Designing a nanobody against a MerR-type helix-turn-helix protein

A glutamate stands in the middle of this binding site, on a helical stretch otherwise rich in arginine, leucine and valine. A binder arriving here meets a negative charge, several positive ones and a nonpolar patch, all within a few turns of helix. The site belongs to the target, an HTH merR-type domain-containing protein.

The target sequence is: MTMASSSTAAESEAAGPGAPMMHIGQLAERSDMSLRTIRHYDETGLLRPSGRTEGGFRLYTERDLERLLVIRRMKPLGYTLEEMGEVLTIVDALGATTDPARAAGLRADLLRFADSAKERRARLERNLEWADEYIELLESL

The binder is a nanobody (VHH) of 115 residues, and it starts as: QLQLVESGGGLVQAGGSMRLSCAASRNIELAVVGWHRQAPGKQRELVAKIFDRSTTYADSVKGRFTISRDNTKNTVYLQMNSLKVEDTAVYYCAARPLLLSEDYWGQGTQVTVSS

The predicted pose of the binder on its target:
């Protein structure tokens, strides 16, 4: 079940019975990421919780999990927190606009990030080749 | 543009089994993928959905249908067991890449369950 999140203060308030929110521990388990990393993303603004309990504990939606899973794919490519934030901002703007010209511009921006990702993938592939060569060297000694 | 192609539909006797396939034109690991169905004269309804490691099923199919994914083939499956006449419908694959608000839809595949 996918929940489309509305970003109003009333919808981001404390979890109750049947609320689609989760605490940071469940988010960490479902994303296979550390609590430290998720807290860091909150502190830097990359992924803020969608709500908090009255006690101040972080609450996250299914949409927040979706964003975190995308971040997990960008991280191995070596993107900075700022660069990852730029991509998410463009995607949010694309989802919010009804103007075809603005949407086209935003898609063009995403294509430039896709080209950047292809370049970073190529570097990772070269690094794997070098690692294989090193392993073969050691095994041949 | 993401394209989805369903296959595997057809005629089956009540109590039988059938597996539907949804082949995507590109990687769908970062997408919410689901099966929907529309019986004659009825509204389209969600049947099953897979998102990362989570699955969701309509109450009417729980225990009988299983959604699964093969990432090496960019394909999502719906295994349908213990089929009933009420399961007769056109079955549609839908995928929503994460972070987007709209689904991409396949053309549908007919499933007919005879008594």
């Amino acid at each position: 079940m996918t929940m489309a999140s509305s970003s109003t203060a009333a919808e981001s308030e404390a979890a109750g019975p049947g609320a689609p929110m989760m605490h940071i521990g469940q988010l960490a388990e479902r994303s296979d990421m550390s609590l430290r990393t998720i807290r860091h993303y909150d502190e830097t603004g990359l992924l803020r919780p969608s709500g908090r309990t009255e006690g101040g504990f972080r609450l996250y939606t299914e949409r927040d999990l979706e964003r975190l899973l995308v971040i997990r794919r960008m991280k191995p490519l070596g993107y900075t927190l700022e660069e990852m934030g730029e991509v998410l901002t463009i995607v949010d703007a694309l989802g919010a606009t009804t103007d075809p010209a603005r949407a086209a511009g935003l898609r063009a921006d995403l294509l430039r990030f896709a080209d950047s990702a292809k370049e970073r993938r190529a570097r990772l592939e070269r690094n794997l080749e070098w690692a294989d060569e090193y392993i073969e060297l050691l095994e041949s000694l | 543009q993401l394209q989805l192609v369903e296959s595997g539909g057809g005629l089956v006797q009540a109590g039988g089994s059938m597996r539907l396939s949804c082949a995507a034109s590109r990687n769908i690991e970062l997408a919410v993928v689901g099966w929907h169905r529309q019986a004659p004269g009825k509204q389209r309804e969600l049947v099953a959905k897979i998102f990362d490691r989570s699955t969701t099923y309509a109450d009417s199919v729980k225990g009988r249908f299983t959604i699964s994914r093969d990432n090496t083939k960019n394909t999502v499956y719906l295994q349908m067991n213990s089929l009933k006449v009420e399961d007769t419908a056109v079955y549609y694959c839908a995928a929503r890449p994460l972070l987007l608000s709209e689904d991409y839809w396949g053309q549908g595949t007919q499933v007919t369950v005879s008594s």

All structures and binding outcomes described here are computed predictions, and none comes from an experiment. Residues are numbered sequentially along each chain, without an antibody numbering scheme.

The starting design uses all three binding loops. In CDR1, E29 forms a salt bridge with target R73, and L30 rests against the same arginine. In CDR2, F51 lies across target L65, E66 and L69, D52 touches target L69, and R53 and S54 hydrogen-bond to target R30. In CDR3, R96 pairs with the central glutamate, target E66, while L98 and L99 meet the surface around target V70. Each variant is made from the working design, the best so far, and compared with it.

R96→T, in CDR3, is predicted to weaken binding. The arginine forms a salt bridge with target E66, although it also sits near the like charge of target R63. Threonine is short and neutral, and the variant cannot be placed reliably on the target. Losing the salt bridge probably outweighs any relief from repulsion, and R96 stays.

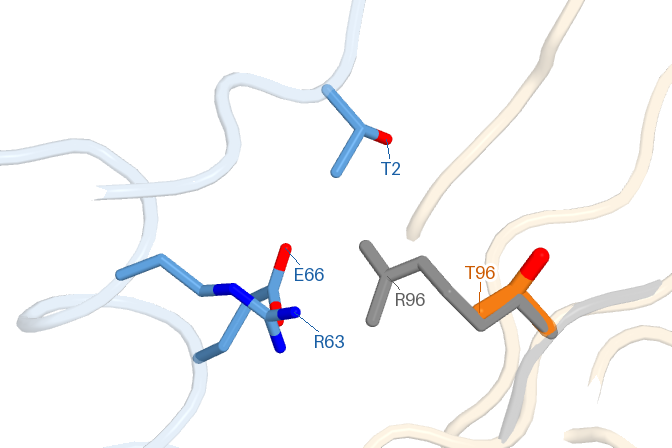
R96→T is laid onto the earlier design's pose near target T2, R63 and E66, with the old side chain gray, the new one orange and target residues blue. The close-ups each come from a single predicted structure, whose polar contacts are dashed; a bond that most other predictions lack is treated as absent in the text.

R96→W + L99→I, both in CDR3, also ranks lower. Tryptophan cannot replace the charge pairing with target E66, and isoleucine reshapes a side chain that lay against target R67, V70 and V91. No dependable model of the complex emerges, and the cost cannot be divided between the two substitutions. Neither is kept.

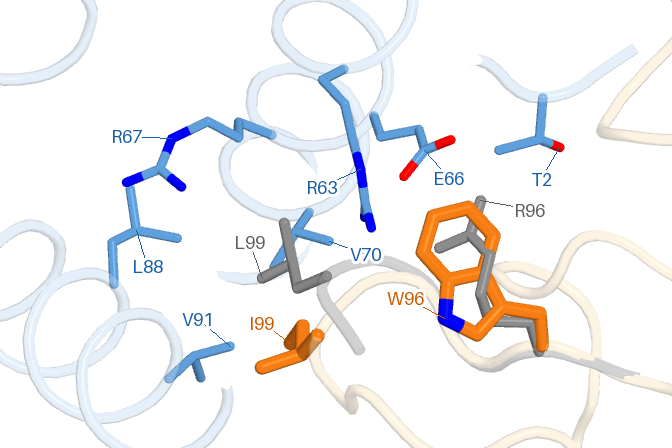
R96→W + L99→I is laid onto the earlier pose, with target residues including E66, R67, V70 and V91.

With R53→K in CDR2, predicted affinity is about the same. The arginine donates a hydrogen bond to the backbone of target R30, whereas lysine keeps the positive charge but finds no lasting partner. That bond therefore seems to contribute little here. The working design retains R53.

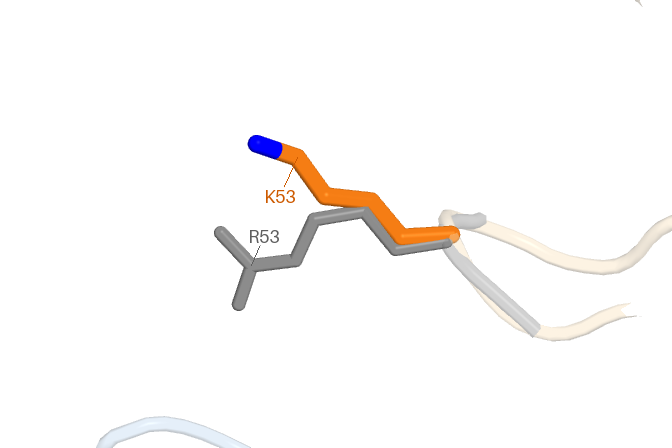
R53→K is shown with the old binder laid onto the new pose and no target residue close enough to draw.

The calculation disfavors L100→W in CDR3. The leucine only grazes target R63, yet with tryptophan the binding arrangement becomes uncertain. So light a contact does not explain the loss, though the large indole ring may be hard to accommodate. L100 remains.

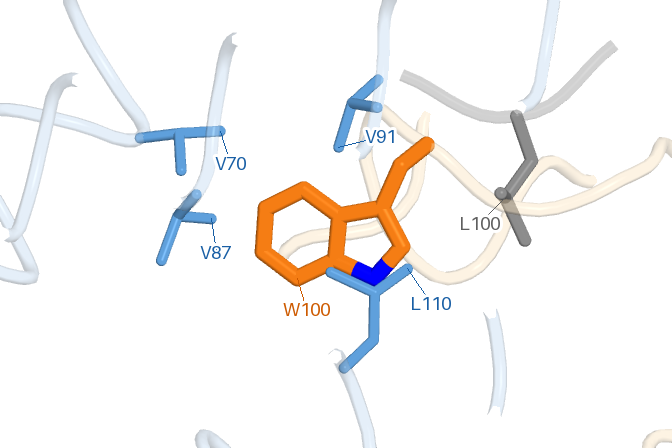
L100→W is shown with target V70, V87, V91 and L110.

D52→W, in CDR2, is computed to be unfavorable. Aspartate sits against target L69, and a nonpolar ring might seem a better neighbor for a leucine, but the variant has no well-defined placement. A small acidic residue plausibly suits this spot because target R72 and R73 are nearby. The aspartate stays.

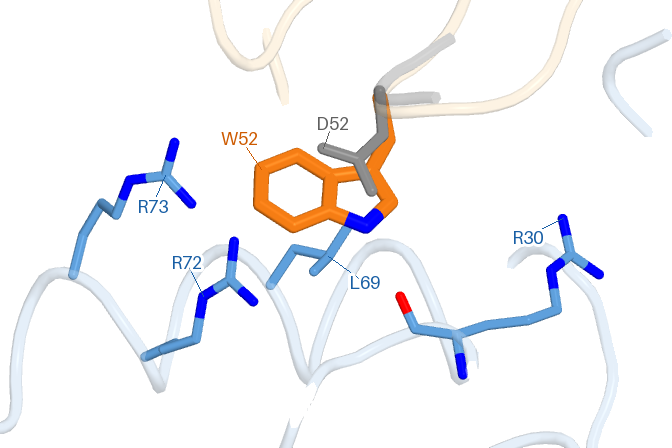
D52→W is laid onto the earlier pose beside target R30, L69, R72 and R73.

T56→V, in CDR2, leaves predicted binding essentially unchanged. Threonine has no consistent contact with the target. With valine the binder shifts, the new side chain touches target P17, and binder L99 reaches target L88. Added contacts need not add up to a better design, and the substitution is not carried forward.

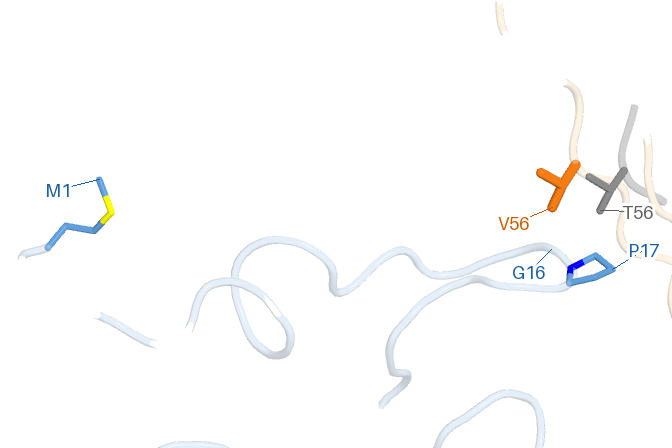
T56→V is shown with target M1, G16 and P17.

L30→M, in CDR1, is predicted to strengthen binding. Leucine touches only target R73, while methionine, in an adjusted pose, touches both R73 and target V70. Its longer, unbranched chain probably lets it lie along the arginine and still reach the nonpolar patch. This variant becomes the working design.

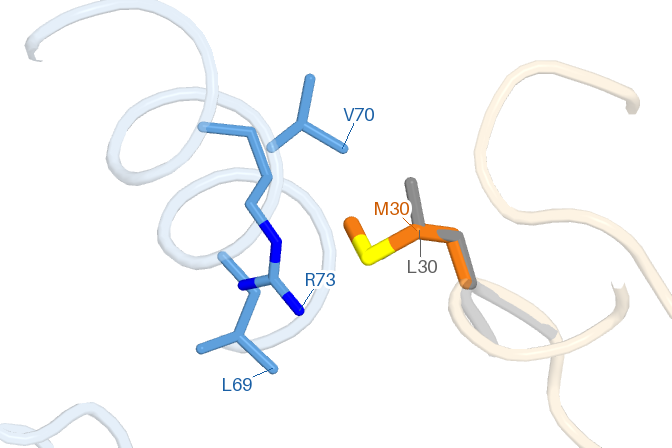
L30→M is shown near target L69, V70 and R73, with the old binder laid onto the new pose.

Predicted affinity is much lower with L98→H in CDR3. Leucine fits against target E66 and V70, in the middle of the site, and with histidine the calculation settles on no trustworthy complex. A flat, polar ring is likely a poor substitute for an aliphatic group against valine. L98 is retained.

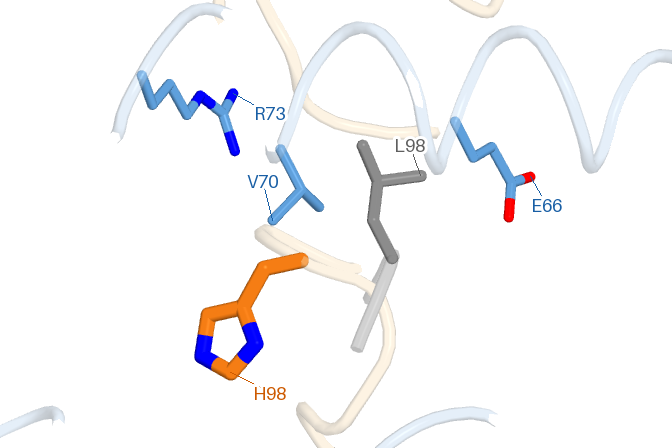
L98→H is shown with target E66, V70 and R73.

S54→R + L99→N, spanning CDR2 and CDR3, ranks far lower. Before the change, S54 hydrogen-bonds to target R30 and L99 covers target V70 and V91. Afterward the binder's position is unresolved. Arginine may repel target R30, and asparagine may be too polar for the valines, but this pair cannot separate those effects. Both are dropped.

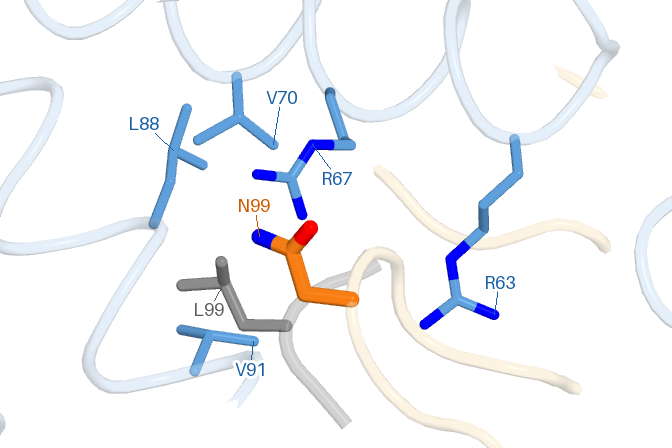
L99→N is laid onto the earlier pose among target R63, R67, V70, L88 and V91.

M30→G, in CDR1, is strongly disfavored by the calculation. Glycine removes the side chain that spans target V70 and R73, and no reliable pose remains. Lost packing is the simplest reading, though a more flexible loop could add to the cost. Methionine stays.

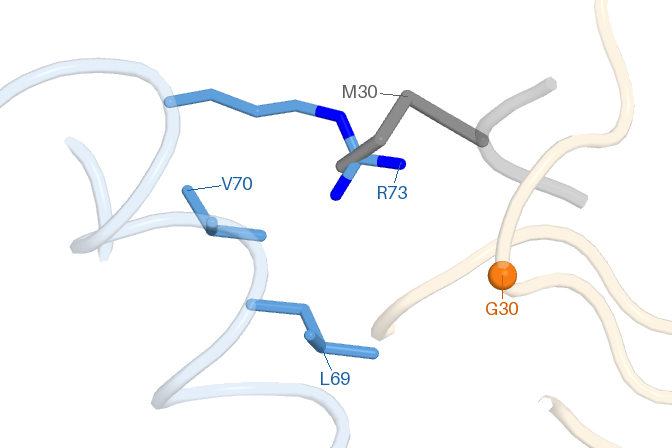
M30→G is shown with target L69, V70 and R73.

S54→T + T56→D, both in CDR2, is computed to be favorable. T54 preserves the hydrogen bond to target R30 and, with one more methyl group than serine, also packs against it. D56, like the threonine it replaces, has no steady partner. The binder shifts, so that its L98 trades target V70 for L69 and its L99 gains target E66. The extra packing at T54 is a plausible cause, as is added negative charge near an arginine-rich site, but neither substitution is tested alone. Both enter the working design.

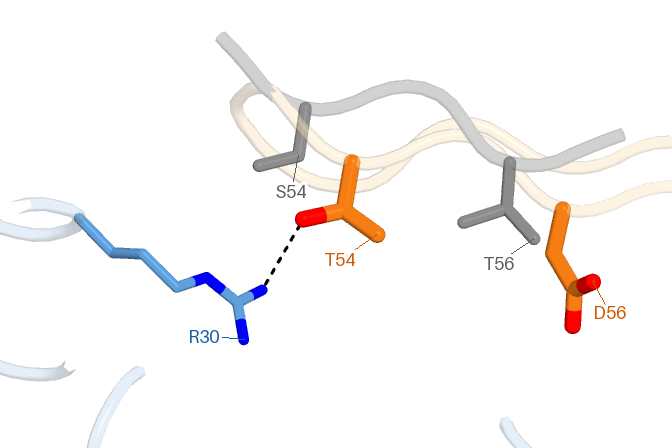
S54→T + T56→D is shown with target R30.

V32→T, in CDR1, is predicted to weaken binding greatly. Valine touches A10 in a target loop. Threonine has nearly the same shape, with a hydroxyl replacing a methyl, yet it leaves the complex poorly defined. One small contact hardly explains so large an effect, and the valine may also support the shape of the binder's own loops. It is kept.

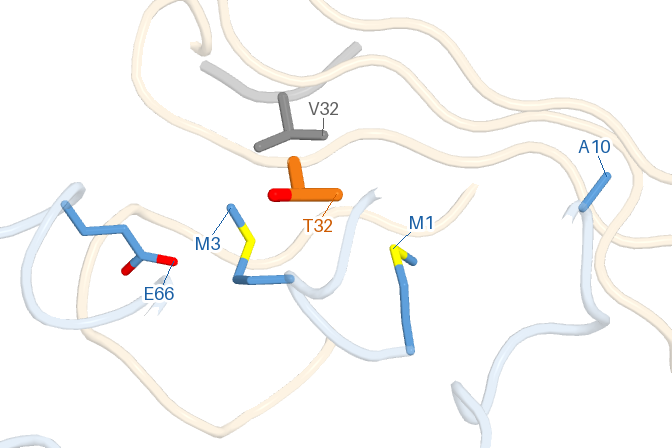
V32→T is shown with target M1, M3, A10 and E66.

M30→Y, in CDR1, ranks far below the working design and is set aside. Methionine's contacts with target V70 and R73 give way to an uncertain pose. Taken with leucine and glycine, tyrosine suggests that this position needs both reach and flexibility, which a rigid ring cannot supply together.

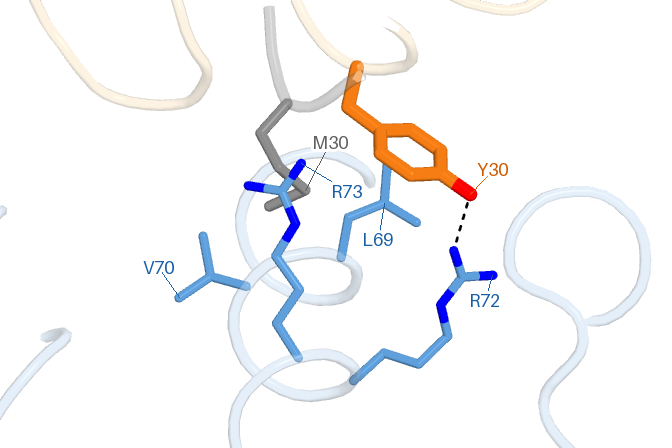
M30→Y is shown with target L69, V70, R72 and R73.

With F51→I in CDR2, predicted affinity is much higher. Phenylalanine presses on target E62, L65, E66 and L69, whereas isoleucine only brushes target R30, E62, L65 and L69. As the binder resettles, its K49 gains a salt bridge with target E62 and its L98 regains target V70. The ring may have been holding the binder in a less suitable position, so that a smaller residue lets its neighbors fit better. I51 joins the working design.

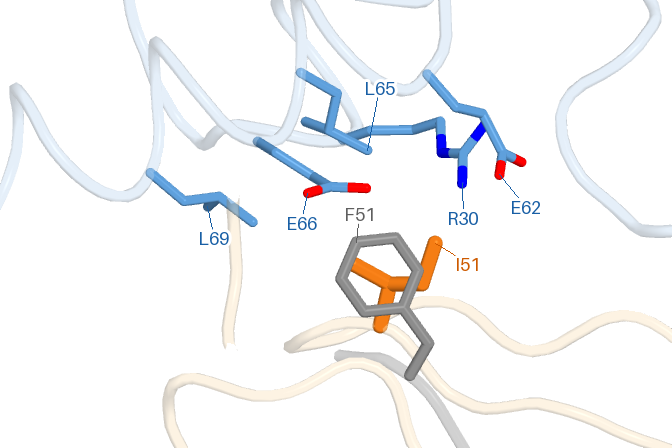
F51→I is shown with target R30, E62, L65, E66 and L69.

L98→A, in CDR3, is computed to be highly unfavorable. Leucine now lies against target E66, L69 and V70, while alanine scarcely reaches V70. In the altered pose, binder R53 loses its packing on target R30 and D32, binder L99 loses a backbone hydrogen bond to target R63, and binder R96 moves close to that same positive residue. New contacts from binder V32 to target E66 and from binder I51 to target E62 evidently fail to compensate. Together with histidine, alanine suggests a need for nonpolar bulk, and L98 stays.

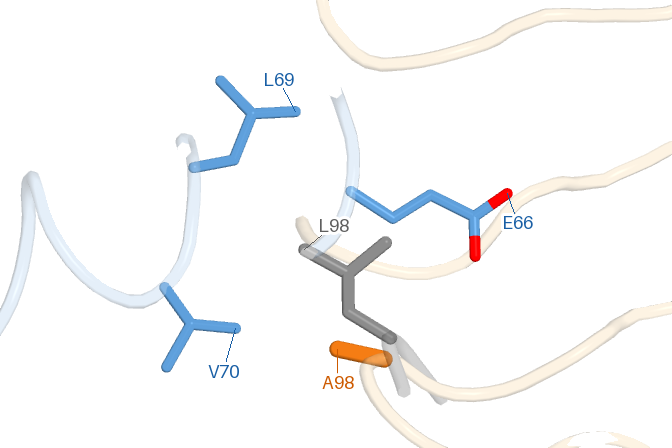
L98→A is shown with target E66, L69 and V70.

L99→N on its own, in CDR3, sharply lowers predicted affinity. Leucine nestles among target R63, E66, R67, V70 and V91, with backbone hydrogen bonds to the first two. Asparagine is similar in size but yields no credible pose, probably because burying its amide against valines is costly. This substitution could account for the earlier loss when it was paired with S54→R, whose own effect remains unknown. L99 is retained.

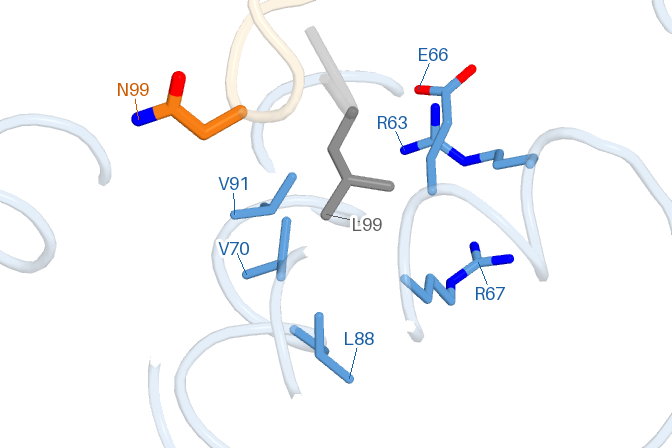
L99→N is laid onto the earlier pose among target R63, E66, R67, V70, L88 and V91.

K49→I, in CDR2, ranks about level with the working design. The salt bridge with target E62 disappears, the binder shifts, and isoleucine meets target M1. The new contact may offset the old, or the salt bridge may be worth little, which cautions against crediting it for the gain from F51→I. K49 stays.

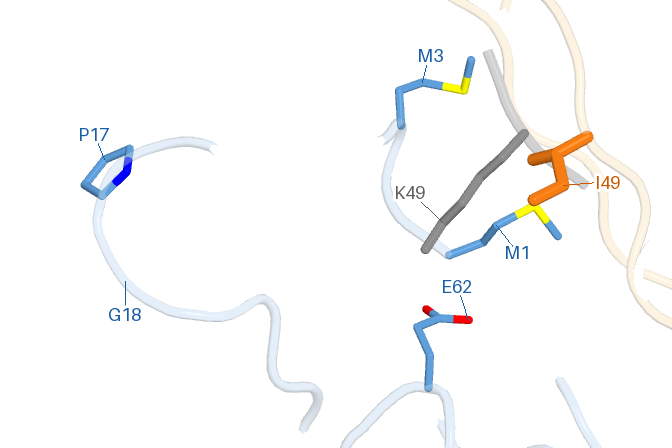
K49→I is shown with target M1, M3, P17, G18 and E62.

The best design overall carries L30→M + F51→I + S54→T + T56→D. It ranks far higher than the start, and its interface is modelled with confidence.

Its sequence is: QLQLVESGGGLVQAGGSMRLSCAASRNIEMAVVGWHRQAPGKQRELVAKIIDRTTDYADSVKGRFTISRDNTKNTVYLQMNSLKVEDTAVYYCAARPLLLSEDYWGQGTQVTVSS

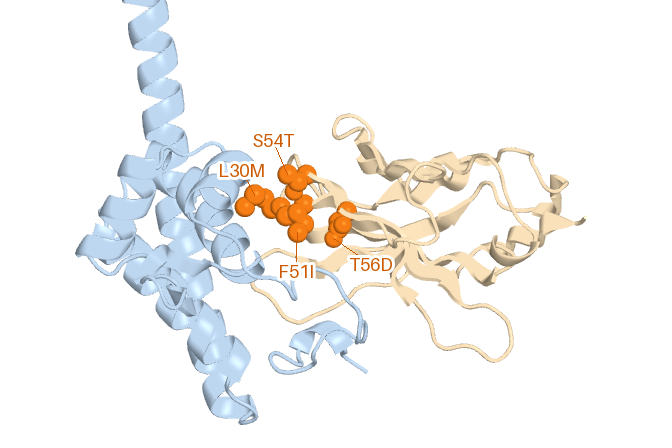
The whole final complex is shown with the target pale blue, the binder pale orange and the side chains that differ from the start as orange spheres.

Against this target, the predictions favor aliphatic or flexible nonpolar side chains gathered around target V70. Binder L98 and L99 cover the middle of the site, and M30 spans target V70 and R73. At binder position 51, isoleucine is preferred to the larger phenylalanine despite touching less, and at position 32, valine is preferred to its polar look-alike, threonine.

Around that center, the favored design matches charges and hydrogen bonds. Binder R96 pairs with target E66 and binder D52 with target R72, and the replacements tried at both lower predicted affinity. Binder T54 bonds to and packs against target R30, and is favored in combination with D56. The salt bridges from binder K49 to target E62 and from binder R53 to target D32 involve positions that appear more tolerant, although R53 is varied only in the starting design. The predictions argue against polar residues at binder positions 32, 98 and 99, against cutting back the side chains at 30 and 98, and against large aromatic rings at 30, 51, 52 and 100.